The antibody Fv covered a mostly helical surface on a Costars domain-containing protein from Rhabditida. Its heavy chain (HC) lay across an acidic stretch of helix and a neighbouring helix near the C-terminus, while its light chain (LC) sat on an adjoining patch of aromatic and aliphatic side chains. All structures and changes in binding described here came from a computational model, and none was observed in an experiment.

Target sequence: MTIVSPMWIPKIAPCFPKHIEREMVQVCEVIVEYGRVSKRTGQVAIQFGELFRVYQFISDKVVGMLLRARKHKMVDFEGEMLFQRRDEEVVITLLWTPEQIAAALAK

Starting design: VH: DVQLKQSGSSLVQPSQSLSVTCTVSGFSLILYRMHWVRQSPGKGLEWLGVIGLFIGSLYNAAFISRLSITKDNSKSQVFFKMNSLQARDTAIYYCARERRTYEGRPALAYWGQGTSVTVSS VL: DIQVTQTPSSLSASLGGKVTITCKTSQDVFKYFAWYQHKPGKGPRLLIHYASTLQPGIPSRFSGSGSGRDYSFSISNLEPEDIATYYCLQSIMVFTFGGGTKLEIK

Folding the sequences together gives this model.
């Protein structure tokens, strides 16, 4: 079985081991589980509303975790903030593959 | 081909522990959540827990005090341990791989062959 | 944890007929819901996921529907190989199986 590889452009790889918090990794793991893989890009994405509904069973800090994960270039989404109801259709895109997350954490 | 191969059947005395190993092939264990489910005569299928990619395990609340799910990615193995078994824990125990598709919806599509566990009285 | 109530607990039906099984959840599970067939001596077989999406290789006489807290599963044109126990599963974070429905065919 082959995971559809994302169309990745060589970019400067972030130095994640020193600054990756467990809660940011948890957000990425949930995005992998419940999100959709783009056939065109291979990236995993999920709408904020869907992620928020799933995250009710984990914690009430999902917006804070998303903002921190974006700051660390693990995810991307439009807007300075995410509000329930207003932003339910905003797409959260995982910028790292599951393999890249795994490799960064295994060190 | 995706395969999940479980360690063999066990006869366990009351209050002792059960350990089952699920060895996987045809996929990278790093990329998939792995679940454990049992089938008992009295309750049918029961979900027991899942081990995530890196951040640990989630458990059925009824089992959390006596259940441990761990893994070794380099050996492609998932380990199930349950303590303090009683007669009601007699069941067939399964490991299962969570499906990941373009639609991204959780489902248990691939199952091990099952491990029959009998708790003697 | 989310409670799942599956009805009926058993069914008896004729070849070529149709049966329907229902599951209700204690909370909205947003279609994170699946249906399984389980035969003795084999592992459970996934039939339907995301409430209504048929797995590859599963005959179209199996179907599922529902949303919110209410989900249904049907088998039409019953065949002898459909003798099994059927389970629903809610699959939002912490999974919960229904109690099962044992299907017998006369």
């Amino acid at each position: 079985m082959t995971i559809v590889s994302p169309m990745w452009i060589p970019k400067i790889a972030p130095c994640f081991p020193k600054h990756i918090e467990r809660e940011m990794v948890q957000v990425c793991e949930v995005i992998v589980e419940y999100g959709r893989v783009s056939k065109r890009t291979g990236q995993v994405a999920i709408q904020f509303g869907e992620l928020f509904r799933v995250y009710q069973f984990i914690s009430d800090k999902v917006v804070g975790m998303l903002l921190r994960a974006r700051k660390h270039k693990m995810v991307d989404f439009e807007g300075e903030m995410l509000f329930q109801r207003r932003d339910e259709e905003v797409v959260i895109t995982l910028l790292w593959t599951p393999e890249q997350i795994a490799a960064a954490l295994a060190k | 081909d995706v395969q999940l191969k479980q360690s063999g059947s066990s006869l366990v005395q009351p209050s002792q522990s059960l350990s089952v190993t699920c060895t996987v092939s045809g996929f990278s264990l790093i990329l998939y959540r792995m679940h454990w489910v049992r089938q008992s005569p009295g309750k049918g299928l029961e979900w027991l827990g899942v081990i995530g990619l890196f951040i640990g395990s989630l458990y059925n609340a009824a089992f959390i005090s006596r259940l441990s799910i761990t893994k070794d990615n380099s050996k492609s193995q998932v380990f199930f341990k349950m303590n303090s078994l009683q007669a009601r824990d007699t069941a067939i125990y399964y490991c299962a791989r969570e499906r990941r598709t373009y639609e991204g919806r959780p489902a248990l599509a691939y199952w091990g062959q099952g491990t029959s566990v009998t708790v003697s009285s | 944890d989310i409670q799942v109530t599956q009805t009926p607990s058993s069914l008896s039906a004729s070849l070529g007929g149709k049966v329907t099984i229902t599951c209700k959840t204690s909370q909205d599970v947003f279609k994170y819901f699946a249906w399984y067939q389980h035969k003795p001596g084999k592992g459970p077989r996934l039939l339907i996921h995301y409430a209504s999406t048929l797995q590859p290789g599963i005959p179209s006489r199996f179907s599922g529907s529902g949303s919110g807290r209410d989900y249904s599963f049907s088998i039409s044109n019953l065949e002898p190989e459909d003798i099994a126990t059927y389970y629903c599963l809610q699959s939002i974070m912490v999974f919960t199986f229904g109690g099962g429905t044992k299907l017998e065919i006369k």

Numbering runs sequentially along each chain rather than following an antibody scheme. Binder residues are marked HC or LC, and unmarked residues belong to the target. Each candidate was made from, and compared with, the best design so far, called the incumbent.

The first candidate changed HC Tyr32 to Val in CDR-H1, and computed binding went down. Neither side chain made a lasting contact with the target, yet the pose moved. The backbone hydrogen bond from HC Leu53 switched from Glu29 to Glu33, and HC Ile55 lost its contact with Gln26. The tyrosine may have supported the shape of the binding loops from within. The starting design remained the incumbent.

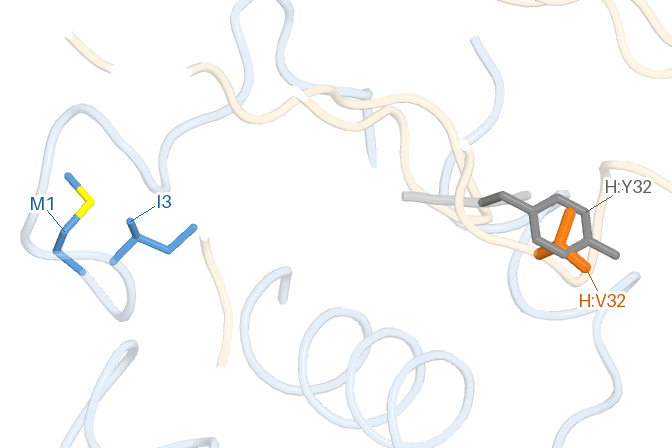
HC Tyr32 to Val is shown with Met1 and Ile3, with the old side chain gray, the new one orange and target residues blue, as in all the close-ups. Only one of the repeated predictions is pictured each time, with dashes for its possible hydrogen bonds; the text counts only contacts that most of the models share.

HC Arg33 to Asn in CDR-H1, together with LC Tyr32 to Phe in CDR-L1, was predicted to be severely damaging. HC Arg33 had formed a salt bridge with Glu33, and LC Tyr32 had rested against Tyr34 and Val54. With a positive charge and a hydroxyl both removed, the model could no longer place the binder reliably. This candidate alone could not apportion the loss, and both mutations were dropped.

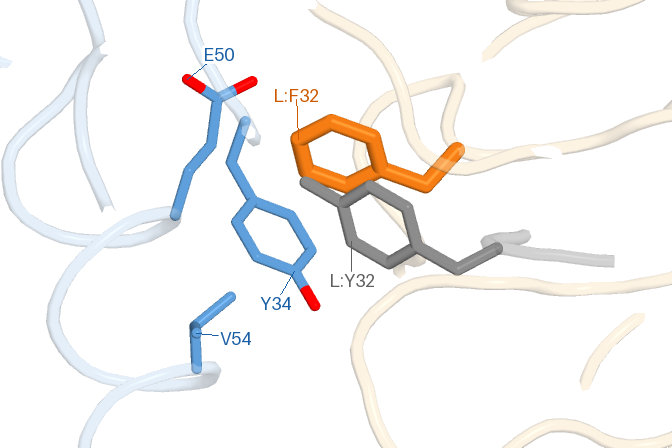
LC Tyr32 to Phe is shown with Tyr34, Glu50 and Val54.

With LC Met93 to Ile in CDR-L3, predicted binding was much stronger. The isoleucine kept the methionine's backbone hydrogen bond to Tyr34 and its packing against Tyr34, Val54 and Ile58, and also reached Phe57. A branched, less flexible side chain probably fitted this hydrophobic patch more snugly. Across the interface, HC Ile55 and HC Leu58 met Trp8, and HC Ser57 formed a backbone hydrogen bond with Ile9. This design became the incumbent.

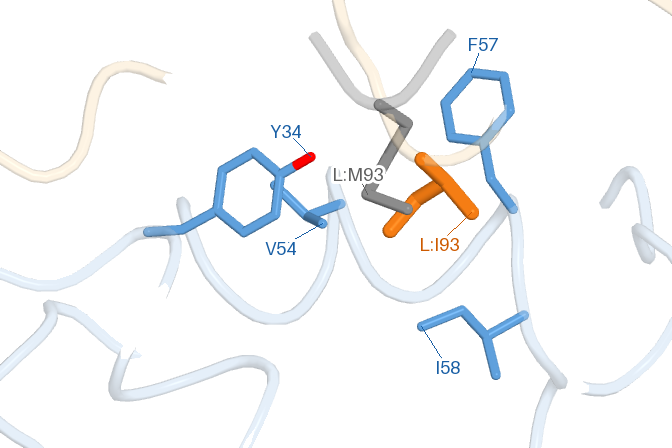
LC Met93 to Ile is shown with Tyr34, Val54, Phe57 and Ile58.

A candidate combining HC Ile55 to Trp in CDR-H2 with HC Glu103 to Asn in CDR-H3 scored below the incumbent. HC Ile55 had nestled against Trp8, Val25, Gln26 and Glu29, with a backbone hydrogen bond to Glu29, whereas the tryptophan only grazed Pro10 and Pro14. HC position 103 stayed at the fringe, near Gly35 and Arg36, with either residue. An indole too bulky for the site seemed the likelier cause, though it was not tested alone. Neither mutation was kept.

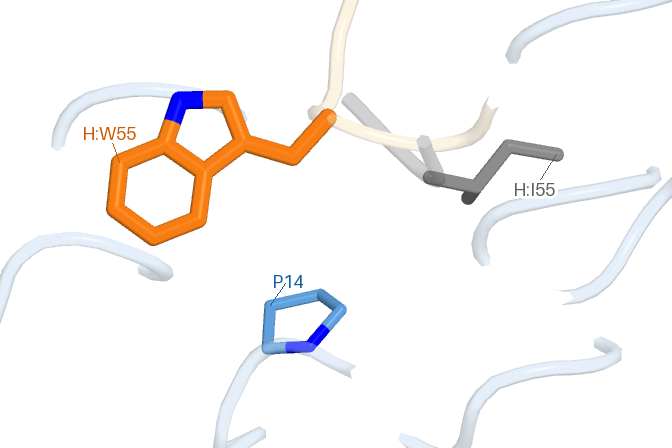
HC Ile55 to Trp is shown with Pro14, the old binder laid onto the new pose.

The predicted effect of HC Gly56 to Asp, in CDR-H2, was negative. The glycine had lightly skirted the target from Trp8 to Lys11, while the aspartate found no stable partner. Neighbouring residues also lost their packing on Trp8 and the backbone hydrogen bond to Ile9. Glycine may have allowed a close approach, or a backbone turn, that a charged side chain disturbed. It was retained.

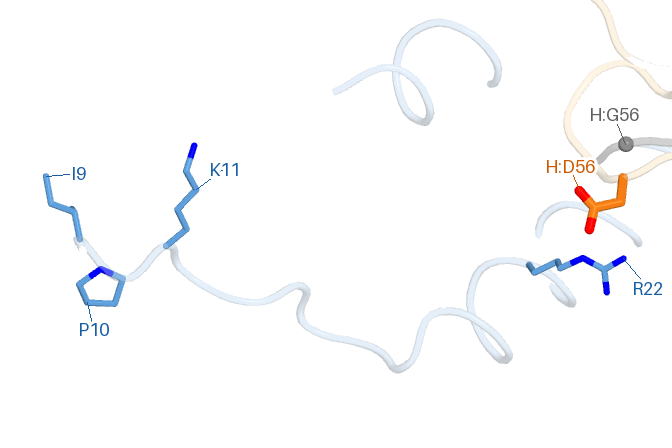
HC Gly56 to Asp is shown with Ile9, Pro10, Lys11 and Arg22.

When HC Arg33 to Asn was tried by itself, computed binding went down sharply. The salt bridge and packing with Glu33 gave way to a complex the model could not position with confidence. This mutation was therefore sufficient for a large loss, perhaps because in this design it left the acidic helix without a positive partner. The incumbent stood.

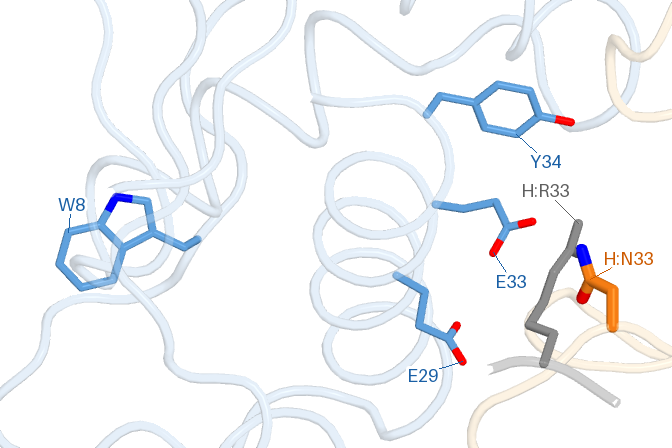
HC Arg33 to Asn is shown with Trp8, Glu29, Glu33 and Tyr34.

HC Gly52 to Lys in CDR-H2, paired with HC Thr101 to Leu in CDR-H3, was predicted to be advantageous. Where the glycine had hardly reached Glu29, the lysine lay against it and formed salt bridges with both Glu29 and Glu33, which sit about a helical turn apart. HC position 101 exchanged a glancing contact with Val37 for equally faint ones with Val4, Ser5 and Val32. HC Ile55 gave up some packing and its hydrogen bond to Glu29. Charge pairing was the more plausible source of the gain, although neither mutation was isolated. Both passed into the new incumbent.

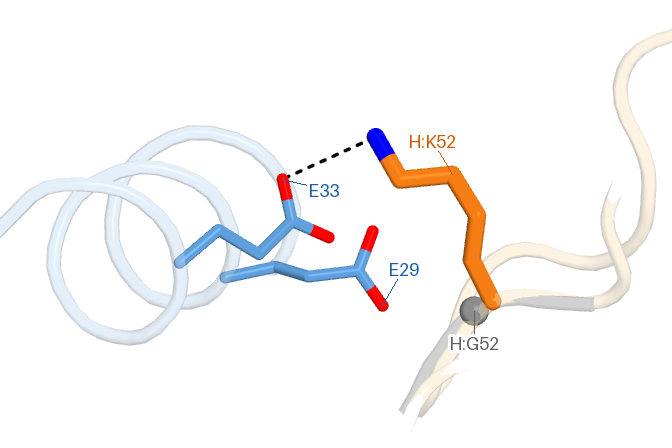
HC Gly52 to Lys is shown with Glu29 and Glu33.

HC Leu101 to Met was predicted to be tolerated, with essentially no change in binding. The methionine only brushed Val32, much as the leucine had brushed it and the N-terminal residues, and HC Ile55 recovered its hydrogen bond to Glu29. So peripheral a position apparently had little preference between these hydrophobic side chains. The leucine stayed.

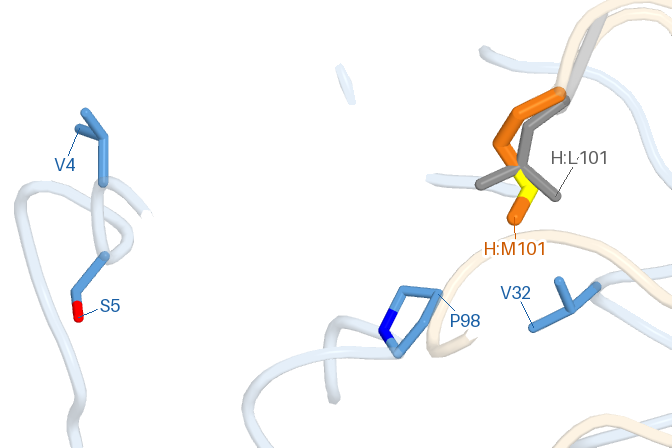
HC Leu101 to Met is shown with Val4, Ser5, Val32 and Pro98.

Predicted binding was weaker after HC Leu31 to Asp in CDR-H1. The leucine had packed against Val4 and Pro98, whereas the aspartate lost those contacts and placed a negative charge close to Glu99. Lost hydrophobic contact and electrostatic repulsion probably both contributed, and the mutation was discarded.

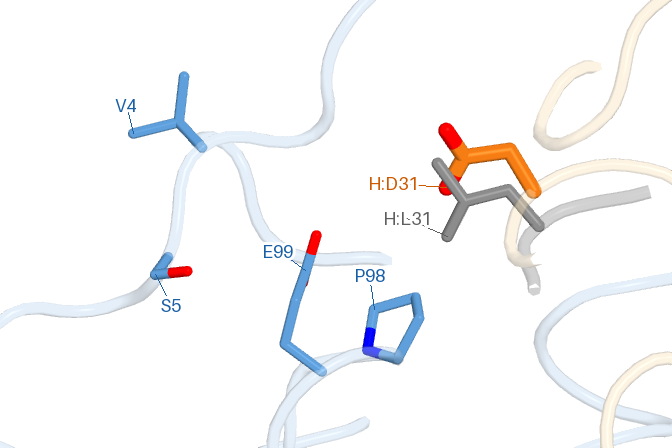
HC Leu31 to Asp is shown with Val4, Ser5, Pro98 and Glu99.

The candidate carrying HC Arg100 to Val in CDR-H3 and LC Ile92 to Trp in CDR-L3 scored far below the incumbent. HC Arg100 had no persistent target contact in the incumbent, but LC Ile92 sat against Val54 and Phe57. No dependable pose emerged for the candidate. Tryptophan may have overcrowded the hydrophobic patch, though an effect of the valine on its own loop could not be excluded. Neither was carried forward.

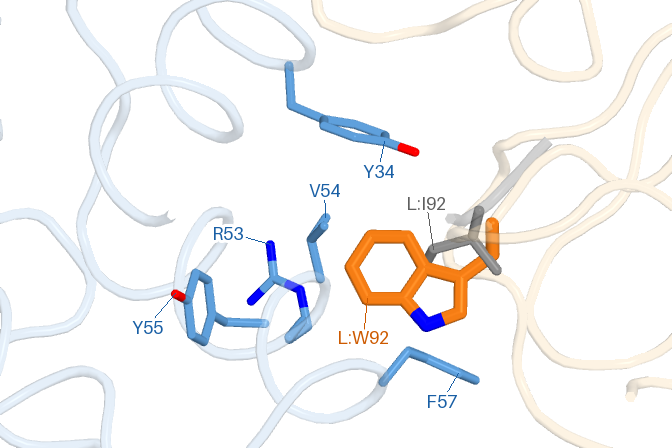
LC Ile92 to Trp is shown with Tyr34, Arg53, Val54, Tyr55 and Phe57, the variant laid onto the earlier design's pose.

HC Ile55 to Leu left computed binding about level. The isoleucine had touched Gln26 and Glu29 and made a backbone hydrogen bond to Arg22. The leucine packed along Arg22, Val25, Gln26 and Glu29, with its backbone bonding to Glu29 instead. However, HC Lys52 lost its salt bridge with Glu33 and HC Leu53 lost its hold on Glu29, so gains and losses may have cancelled. The incumbent was unchanged.

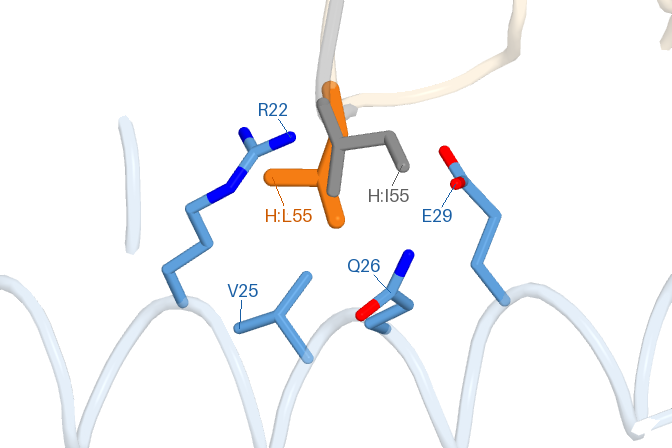
HC Ile55 to Leu is shown with Arg22, Val25, Gln26 and Glu29.

For HC Tyr102 to Asp in CDR-H3 with LC Ile92 to Leu, the predicted effect was negative. The tyrosine had spanned Ser5, Val37, Val44 and Pro98 and made a backbone hydrogen bond with Val37. The aspartate kept only the packing on Val37, and the pose shifted. Since LC Leu92 preserved the contacts with Val54 and Phe57, suspicion fell mainly on replacing a broad ring with a small acid on a largely nonpolar surface. The pair was rejected without being separated.

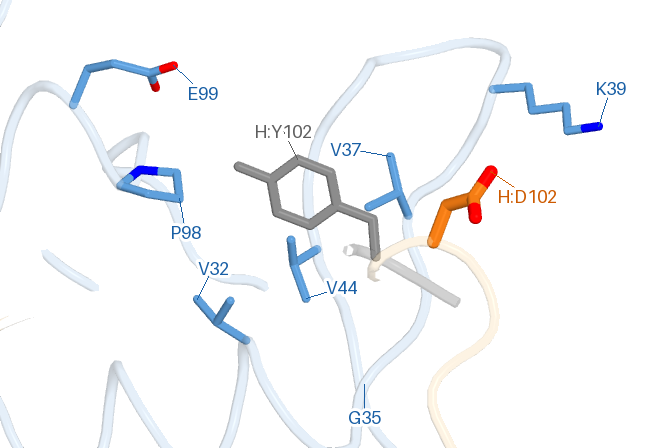
HC Tyr102 to Asp is shown with Val32, Gly35, Val37, Lys39, Val44, Pro98 and Glu99.

HC Arg100 to Asn scored on a par with the incumbent. Neither residue engaged the target consistently, and new packing elsewhere, of HC Ile30 on Glu99 and HC Ile55 on Val25, brought no clear benefit. The arginine was kept, but its charge appeared dispensable. That pointed toward LC Trp92 as the problem in the earlier pair, without clearing HC Val100.

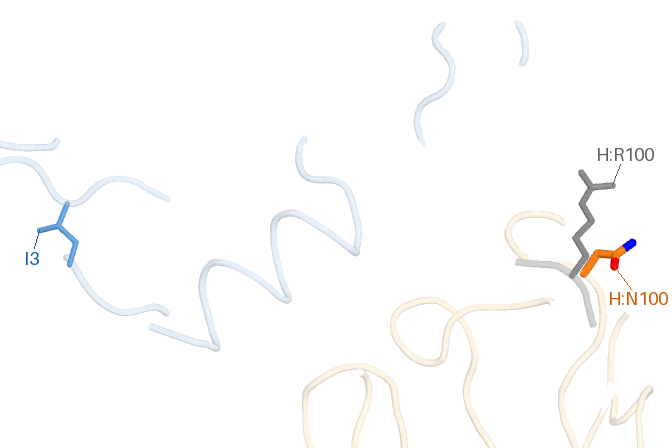
HC Arg100 to Asn is shown with Ile3.

Computed binding went down with HC Phe54 to Val in CDR-H2 and HC Pro106 to Tyr in CDR-H3. The phenylalanine had bridged two helices, contacting Val25 and Glu29 on one and Pro98, Ile101, Ala102 and Leu105 on the other. In a shifted pose, the valine gained Val32 but lost Val25, Pro98 and Leu105, and its backbone hydrogen bond moved from Glu29 to Glu33. HC Tyr106 hydrogen-bonded to Glu50 but surrendered the proline's packing on Tyr34. Either loss of packing could have explained the result, and both mutations were set aside.

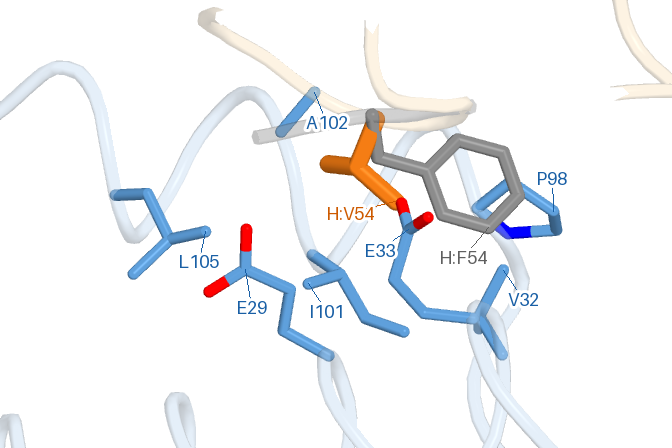
HC Phe54 to Val is shown with Glu29, Val32, Glu33, Pro98, Ile101, Ala102 and Leu105, the old binder laid onto the new pose.

HC Leu31 to Tyr with HC Arg33 to Ser, both in CDR-H1, scored above the incumbent. The tyrosine let go of Val4 but kept Pro98, and it both packed against and hydrogen-bonded to Glu99, where aspartate had brought a like charge. The serine replaced the arginine's salt bridge to Glu33 with a hydrogen bond. HC Lys52 lost its salt bridge to Glu29 but retained the one to Glu33. That lysine, absent when HC Asn33 was tried, may have made the arginine expendable, or serine may simply have fitted better than asparagine. Neither mutation could be credited alone, and both were adopted.

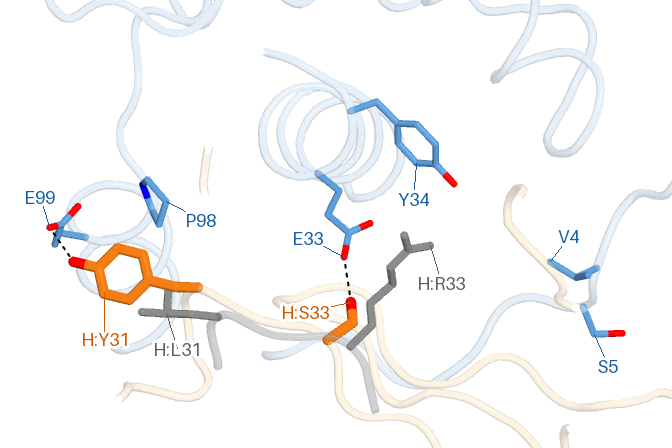
HC Leu31 to Tyr and HC Arg33 to Ser are shown with Val4, Ser5, Glu33, Tyr34, Pro98 and Glu99.

This incumbent was the best design overall, with a confidently modelled interface and predicted binding far stronger than at the start. It carried HC Tyr31, HC Ser33, HC Lys52, HC Leu101 and LC Ile93.

Final design: VH: DVQLKQSGSSLVQPSQSLSVTCTVSGFSLIYYSMHWVRQSPGKGLEWLGVIKLFIGSLYNAAFISRLSITKDNSKSQVFFKMNSLQARDTAIYYCARERRLYEGRPALAYWGQGTSVTVSS VL: DIQVTQTPSSLSASLGGKVTITCKTSQDVFKYFAWYQHKPGKGPRLLIHYASTLQPGIPSRFSGSGSGRDYSFSISNLEPEDIATYYCLQSIIVFTFGGGTKLEIK

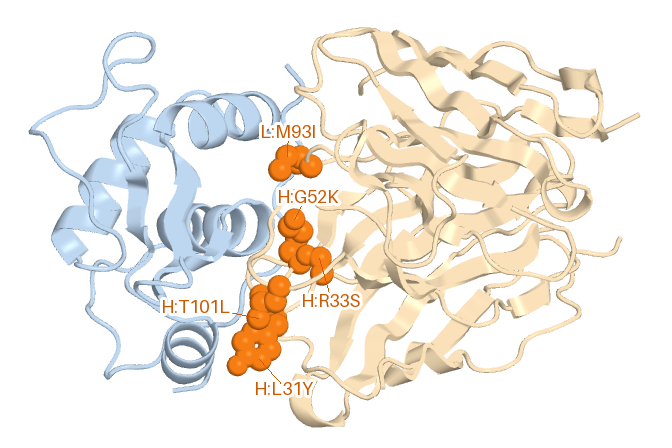
The whole final complex is shown with the target pale blue, the binder pale orange and the side chains that differ from the start as orange spheres.

For this target, the predictions favored medium-sized aliphatic side chains on the patch formed by Tyr34, Val54, Phe57 and Ile58. Isoleucine at LC position 93 gave the clearest single gain, alongside LC Ile92. At Glu29 and Glu33 they favored a positive partner, supplied by HC Arg33 or HC Lys52, together with backbone hydrogen bonds from CDR-H2 to Glu29. The best design also used aromatic rings to cover broad surfaces: HC Phe54 between the helices, HC Tyr102 over Val37 and Val44, and HC Tyr31 on Pro98 with a hydrogen bond to Glu99. HC position 55 accepted isoleucine or leucine, while HC positions 100 and 101 offered some latitude.

The predictions disfavored aspartate at HC positions 31 and 56, valine in place of HC Tyr32, and removing the only positive charge paired with Glu33. Less certainly, since these came in pairs, they argued against tryptophan at HC position 55 or LC position 92, and against exchanging HC Phe54 or HC Tyr102 for a small side chain.